User: The target is an HU family DNA-binding protein from Acidithiobacillaceae.

Target sequence: MNKAQFIELVSQTSGLSKQQTSHAYEGFKAAIGAAMVGGERLSLSGIGVFSVSERPARKGRNPATGQEIEIPAKKSIKFKAAKELQEVANHDFR

Starting binder: MSERERQMWPGVLIFTFAAKVAIARMKGGKVEEKIKRFRELVRKFQETGSEEILEEMEKIIESL

Backbone model:
């Protein structure tokens, strides 16, 4: 499924025009991006939760040489699908 | 609400609404009146920019 097919699906599902849906899609992406840059948790009903986790800088060991090295801090974006969406995927409607 | 949030948030609600409608249909629920009402609210928001319309859109999403 590509972007155009996805926009068509959302347009049909929501009853909104493709033009309205396409415009809304850009705002949807921008909102997720802004939340992640800000380190915020974004909970979207029927979709899931976006969040940011951070691993602090730490010491490690170069496996090739055995020398101690600095492992830099890293941020990762995490996503957890909504339970109700997972239930639909498994055909569990109860 | 900032102007950027006002521009971005309707997209969040529209895509959240679409997800909730899809789930409701898979469960055999009736969604047509909610789609009609939500579409009207999107139109009204485009005309007015009122935060109260966004709240109404959220309530419809929560009702699904």
């Amino acid at each position: 499924m590509n972007k155009a097919q996805f926009i068509e699906l959302v347009s049909q599902t929501s009853g909104l025009s493709k033009q309205q849906t396409s415009h809304a899609y850009e705002g949807f992406k921008a909102a997720i991006g802004a939340a992640m840059v800000g380190g915020e948790r974004l909970s979207l009903s029927g979709i899931g939760v976006f969040s940011v986790s951070e691993r602090p800088a730490r010491k490690g060991r170069n496996p090739a040489t055995g020398q101690e090295i600095e492992i830099p801090a890293k941020k990762s974006i995490k996503f957890k699908a909504a339970k109700e969406l997972q239930e639909v995927a498994n055909h569990d409607f109860r | 609400m900032s102007e950027r949030e006002r521009q971005m948030w309707p997209g969040v609600l529209i895509f959240t609404f679409a997800a909730k409608v899809a789930i409701a249909r898979m469960k055999g629920g009736k969604v047509e009146e909610k789609i009609k009402r939500f579409r009207e609210l999107v139109r009204k928001f485009q005309e007015t920019g009122s935060e109260e319309i966004l709240e109404e859109m959220e309530k419809i999403i929560e009702s699904l």

Expert: All structures and binding effects described here come from computation rather than measurement.

User: Round 1 is Phe15Gln, in the binder's first helix. What happens?

Expert: Phe15 nestles among the target's Phe6, Val10, Thr21, Ala24, Tyr25 and Phe28. The edit is predicted to diminish binding sharply, and no reliable placement of the binder emerges. A polar amide probably suits this greasy pocket poorly. The starting design remains the baseline, the best design so far.

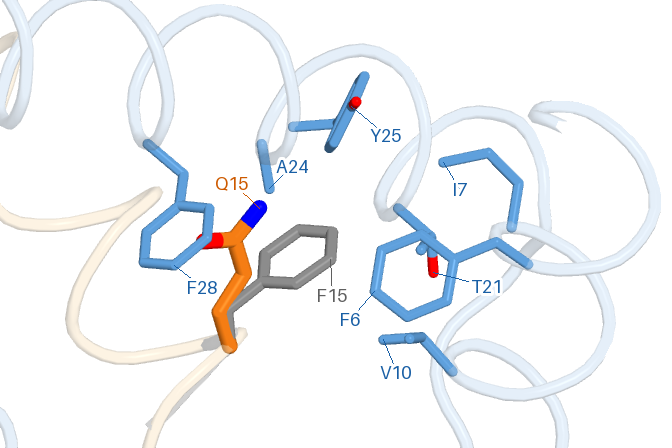
Phe15Gln overlaid on the earlier pose near target Phe6, Tyr25 and Phe28, with the old side chain gray, the new one orange and target residues blue. Each close-up shows one of several predicted models, with close polar atoms joined by dashes; some don't hold up in repeat predictions, and the text doesn't count them.

User: What about Gly11Leu with Phe15His?

Expert: Gly11 grazes target Ala24 and Phe28, beside the pocket holding Phe15. Predicted affinity is far lower, with no dependable pose, so neither edit stays. Leucine may crowd the target helix, or histidine may be too polar for the pocket.

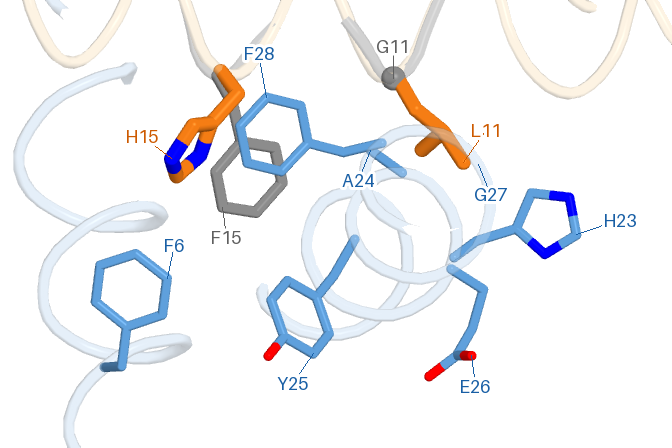
Gly11Leu and Phe15His overlaid on the earlier pose near target Phe6, Ala24 and Phe28.

User: And Ala22Phe?

Expert: Ala22, also in the first helix, only brushes target Thr13. This edit is favored by the calculation and joins the baseline. The ring rests against target Val88, probably burying hydrophobic surface that alanine cannot reach.

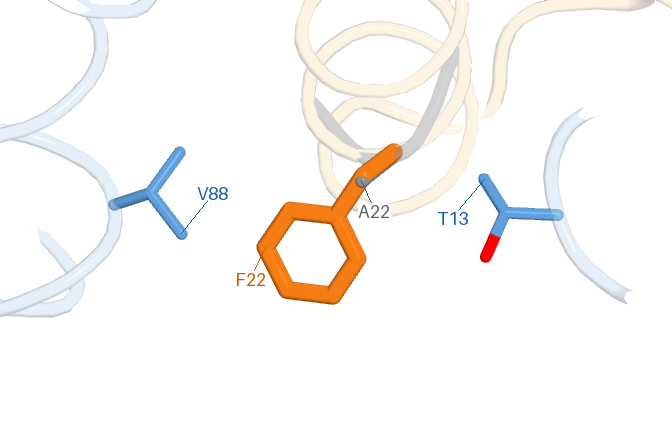
Ala22Phe with target Thr13 and Val88.

User: How does Phe15Met with Arg43Asp fare?

Expert: Phe15 occupies the hydrophobic pocket, while Arg43, in the second helix, has no lasting contact with the target. The pair is predicted to boost binding, and both carry forward. Met15 keeps the pocket contacts except target Thr21, and Asp43 hydrogen-bonds to target Gln20, though binder Met8 loses target Gly27. A flexible nonpolar chain apparently serves in the pocket, but the gain could come from either edit.

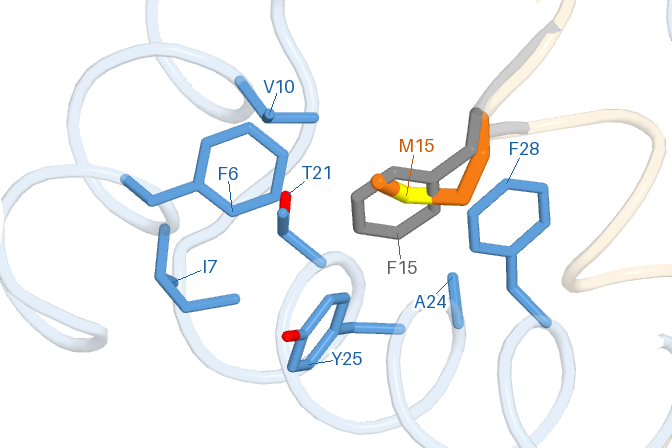
Phe15Met with target Phe6, Val10, Ala24, Tyr25 and Phe28.

User: What do Ala18Phe and Ile35Val do?

Expert: Ala18 lightly touches target Val10, Thr13 and Ser14, and Ile35, in the second helix, skims target Thr13 through Gly15. The pair is strongly disfavored by the calculation and is dropped. Phe18 presses against target Phe6, Val10 and Thr13, while Val35 slips off Gly15. Binder Thr16 loses target Leu44, and binder Lys20 loses target Gly46. The ring may wedge the helix away from that side of the site.

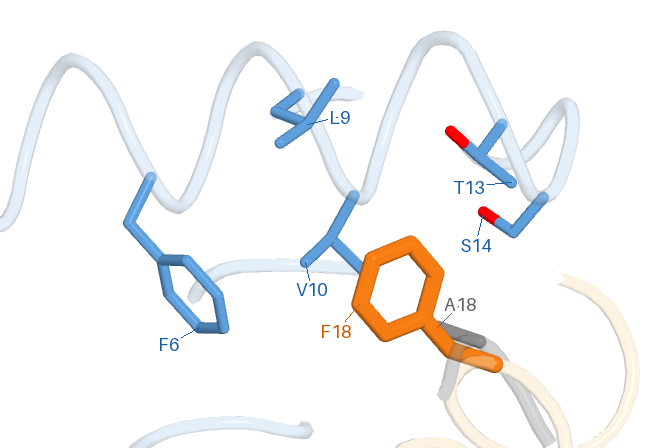
Ala18Phe with target Phe6, Val10 and Thr13.

User: How about Thr16Glu?

Expert: Thr16 leans on Leu44, in a target strand. Predicted affinity is about the same, so the baseline stands. Glutamate keeps that contact and adds target Ser45, hydrogen-bonding to its backbone, but binder Met15 loses target Phe6. The gain and loss may cancel.

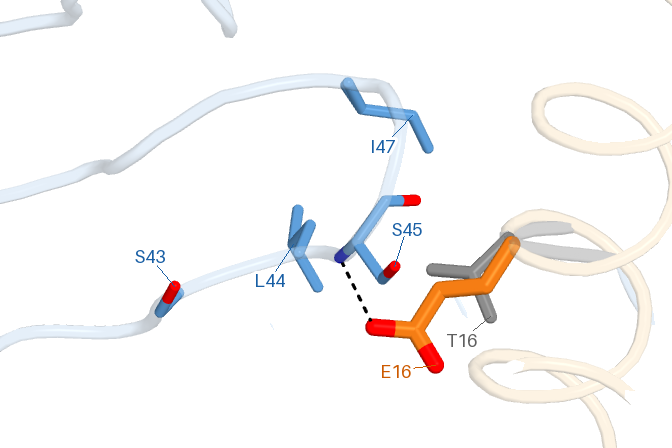
Thr16Glu with target Leu44 and Ser45.

User: What comes of Pro10Leu with Gln46Glu?

Expert: Pro10, in the first helix, makes no persistent target contact, and Gln46, in the second, just reaches target Gln20. Predicted affinity is higher, and both edits enter the baseline. Leu10 brushes target His23 and Ala24, while Glu46 still skims Gln20. Binder Gln7 now meets target His23 and Gly27 and hydrogen-bonds to the His23 backbone, although binder Val12 loses target Phe28. Removing proline may let the helix settle more regularly, but the edits' effects are not separated.

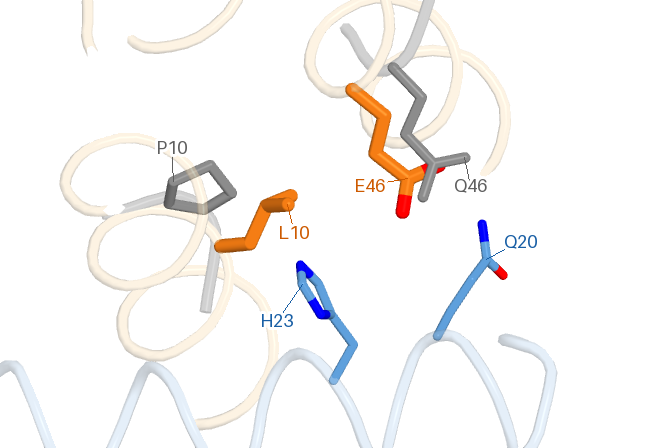
Pro10Leu and Gln46Glu with target Gln20 and His23.

User: What does Lys20Gln do?

Expert: Lys20 lies against target Ser45 and Gly46 and forms a salt bridge with target Glu84. The calculation is essentially indifferent, and lysine stays. Glutamine hydrogen-bonds to Ser45 and Glu84, which plausibly makes up for the lost charge pairing.

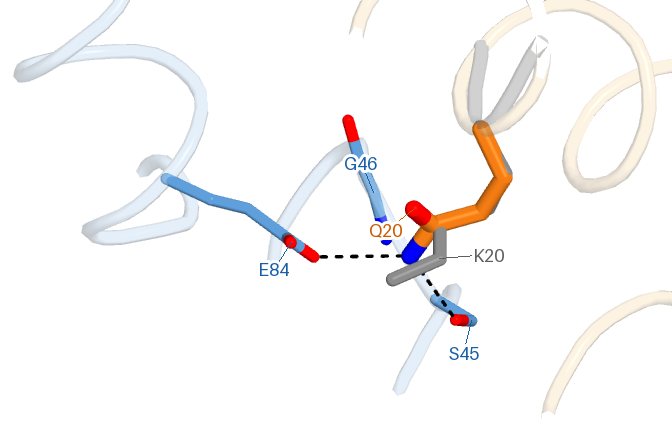
Lys20Gln with target Ser45, Gly46 and Glu84.

User: And Ile23Leu with Arg25Pro?

Expert: Ile23 fits against target Gly46, Glu84, Leu85 and Val88, while Arg25 grazes target Gln12 and Thr13. The pair is predicted to diminish binding and is set aside. Leu23 keeps the same partners, and Pro25 only brushes target Arg94. Binder Lys20 loses its packing against target Gly46 and Glu84, and binder Met26 loses target Val88. Proline may distort the helix, though leucine's different shape could contribute.

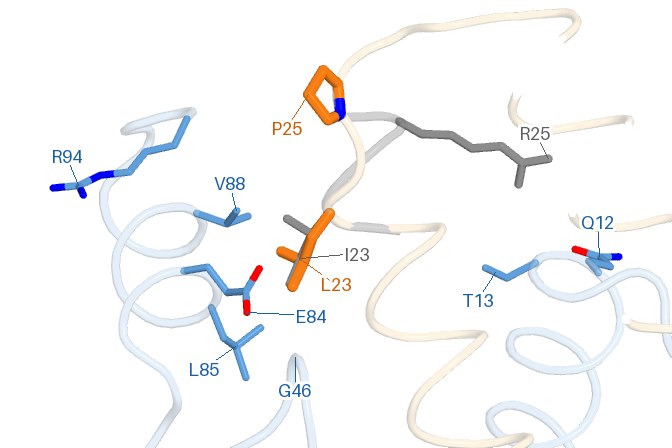
Ile23Leu and Arg25Pro with target Thr13, Glu84, Leu85, Val88 and Arg94.

User: What about Glu46Thr?

Expert: Binder Glu46 has only a glancing contact with target Gln20. Predicted affinity hardly moves, and the baseline is unchanged. Threonine makes no regular target contact, so this position seems to matter little. That points toward Pro10Leu as the likelier source of the earlier gain.

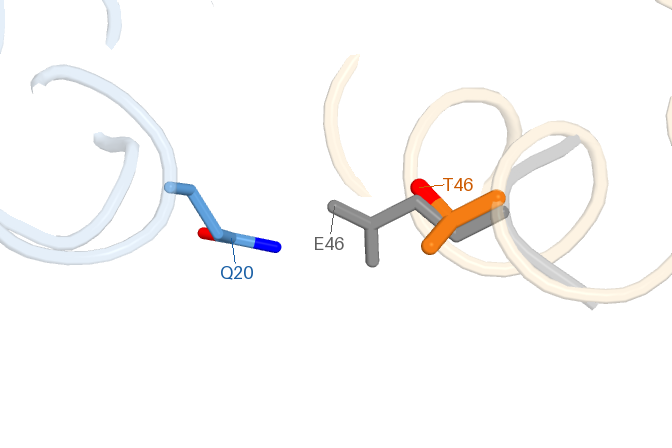
Glu46Thr with target Gln20.

User: How does Ala19Lys fare?

Expert: Ala19 tucks against target Gly46 and Ile47. Lysine is heavily disfavored by the calculation, which finds no trustworthy pose, so alanine stays. A long, charged chain probably cannot fit this tight, nonpolar spot.

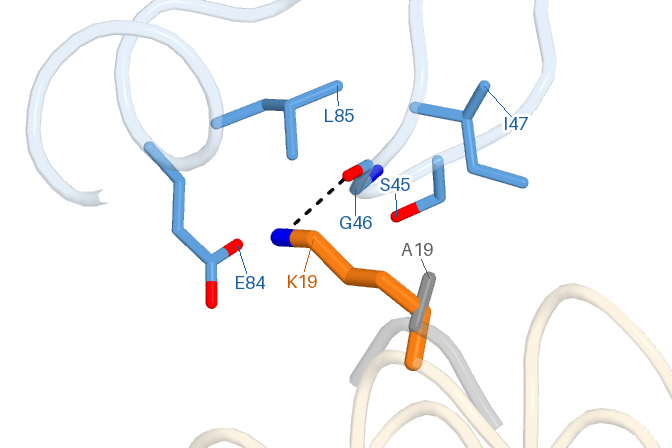
Ala19Lys with target Gly46, Ile47, Glu84 and Leu85.

User: What happens with Thr16Leu and Ile23Ala?

Expert: Thr16 now contacts target Leu44 and Ser45, and Ile23 sits against target Gly46, Glu84, Leu85 and Val88. Predicted affinity is much lower, and the baseline holds. Leu16 adds target Ile47, but Ala23 only grazes Glu84 and Val88. Binder Met26 gains target His91, while binder Val12 loses target Leu44, and binder Ala19 and Lys20 lose target Gly46. A gap left at position 23 is a plausible cause, though Leu16 may also shift the helix.

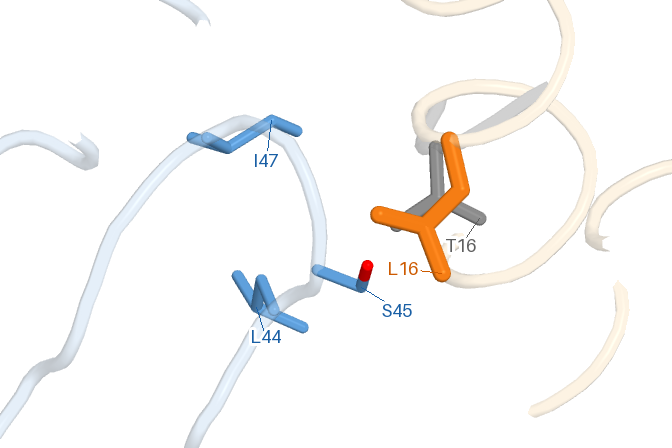
Thr16Leu with target Leu44, Ser45 and Ile47.

User: And Gly11Phe with Ile23Asn?

Expert: Gly11 lies close to target Ala24, Gly27 and Phe28, and Ile23 covers the patch around target Leu85 and Val88. The pair is predicted to diminish binding greatly, leaves the pose uncertain, and is discarded. The ring may clash where glycine leaves room, and asparagine puts a polar group against nonpolar side chains. Either could be responsible.

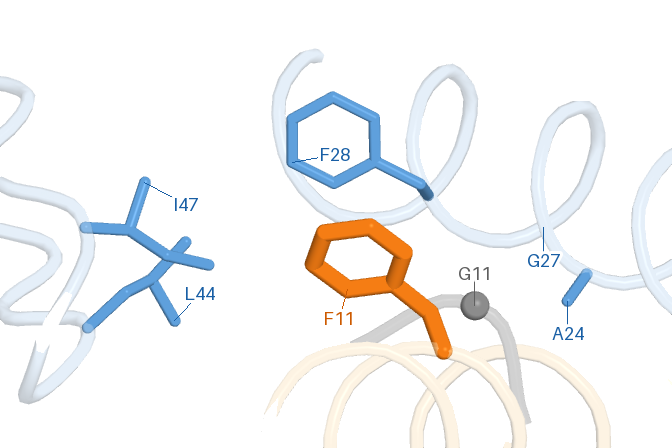
Gly11Phe with target Ala24, Gly27 and Phe28.

User: What does Ile61Val do?

Expert: Ile61, in the third helix, just brushes target Ser45. Binding is predicted to stay much the same, and isoleucine is retained. Valine keeps that faint contact, so the missing methyl group probably contributes little.

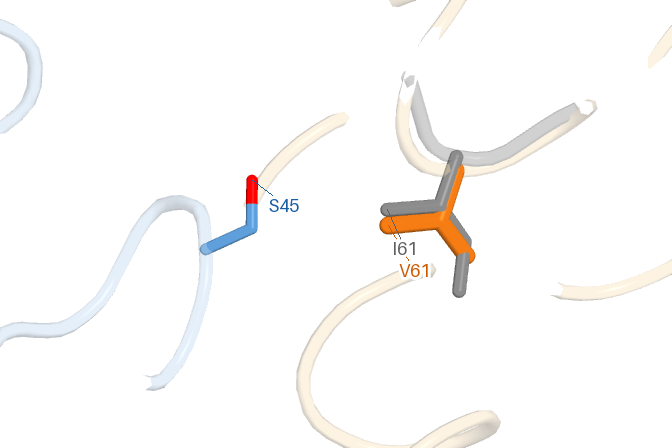
Ile61Val with target Ser45.

User: How about Ile35Met with Ile61Pro?

Expert: Ile35 skims target Thr13 through Gly15, and Ile61 skims target Ser45. The pair is disfavored by the calculation and is not kept. Met35 has the same light contacts, while Pro61 loses touch with the target. Such small contact changes do not explain the result; proline may unsettle the binder's own helix.

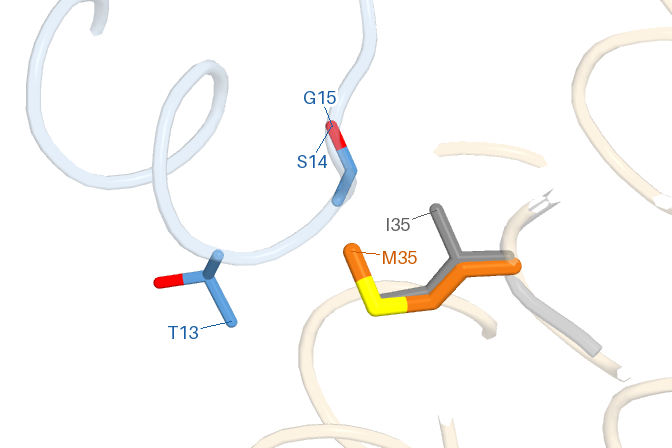
Ile35Met with target Thr13, Ser14 and Gly15.

User: What comes of Val12Leu with Ile35Val?

Expert: Val12 rests on target Leu44, and Ile35 borders target Thr13 through Gly15. Predicted affinity is roughly level, so the baseline stays. Leu12 trades Leu44 for target Phe28, Ala31 and Leu42, and Val35 grazes only target Ser14. Binder Thr16 loses target Ser45, and binder Phe22 loses target Val88, perhaps offsetting the new packing. Since Val35 is tolerated here, Phe18 looks the likelier cause of the large drop in round 5.

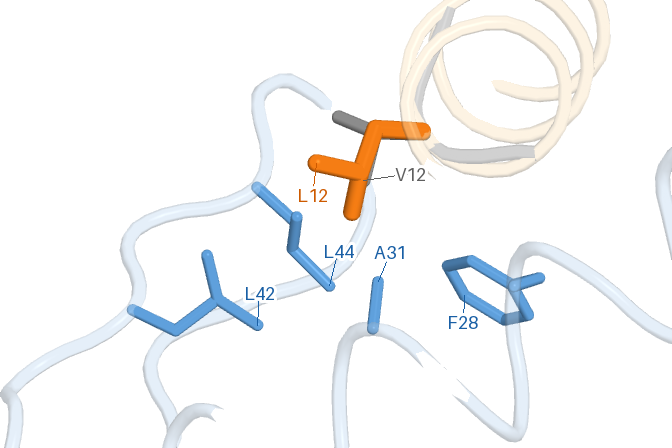
Val12Leu with target Phe28, Ala31, Leu42 and Leu44.

User: And Gln7Thr with Ile14Phe?

Expert: Gln7 touches target His23 and Gly27 and hydrogen-bonds to His23, including its backbone. Ile14 sits against target Leu16 and Ala24. Predicted affinity is lower, and neither edit is adopted. Thr7 still touches His23 but loses the hydrogen bonds and Gly27. Phe14 adds target Val10, Ser14, Gln20 and Thr21, yet binder Thr16 loses target Ser45 and binder Phe17 loses target Ser14. The lost bonds, displacement by the ring, or both may outweigh the added contacts.

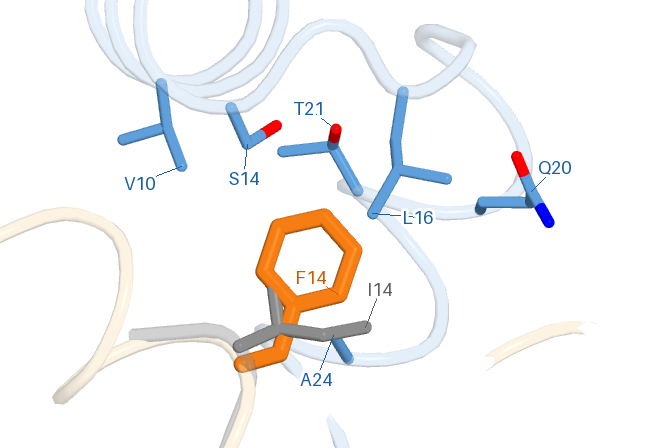
Ile14Phe with target Val10, Ser14, Leu16, Gln20, Thr21 and Ala24.

User: Which design is best overall?

Expert: The baseline from round 7, which carries Pro10Leu, Phe15Met, Ala22Phe, Arg43Asp and Gln46Glu. Its predicted affinity is far higher than the starting design's, and its interface is modelled with confidence.

Final binder: MSERERQMWLGVLIMTFAAKVFIARMKGGKVEEKIKRFRELVDKFEETGSEEILEEMEKIIESL

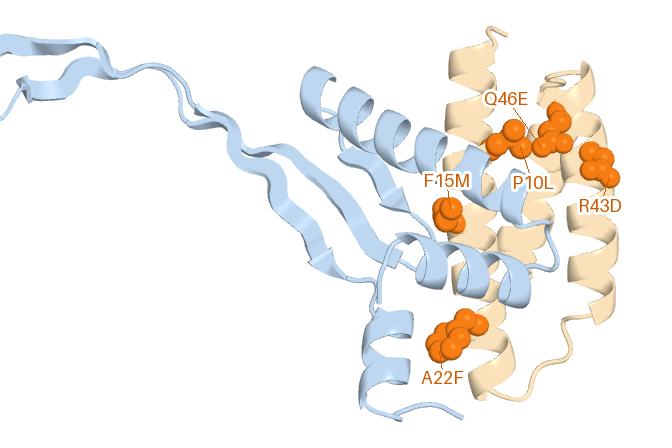
The final complex, with the target pale blue, the binder pale orange and side chains that differ from the start as orange spheres.

User: What does this target want from a binder?

Expert: The predictions favor a largely nonpolar face on the binder's first helix. Position 15 suits a sizeable hydrophobic side chain, methionine or phenylalanine, in the pocket of target Phe6, Val10, Ala24, Tyr25 and Phe28. Binder Phe22 and Ile23 cover the patch around target Val88, and binder Ile14 lies against target Leu16 and Ala24. Small residues are favored at binder position 19 and probably at 11 and 18, where bulk was tried only alongside other edits.

Polar partners suit the edges: binder Gln7 with target His23, binder Asp43 with target Gln20, and lysine or glutamine at binder position 20 with target Glu84. Binder positions 12, 16 and 46 appear more forgiving.

The predictions argue against polar groups at position 15 and a long, charged chain at 19. Less directly, they discourage a small or polar residue at 23, proline within the helices, and added bulk that gains local contacts while loosening others.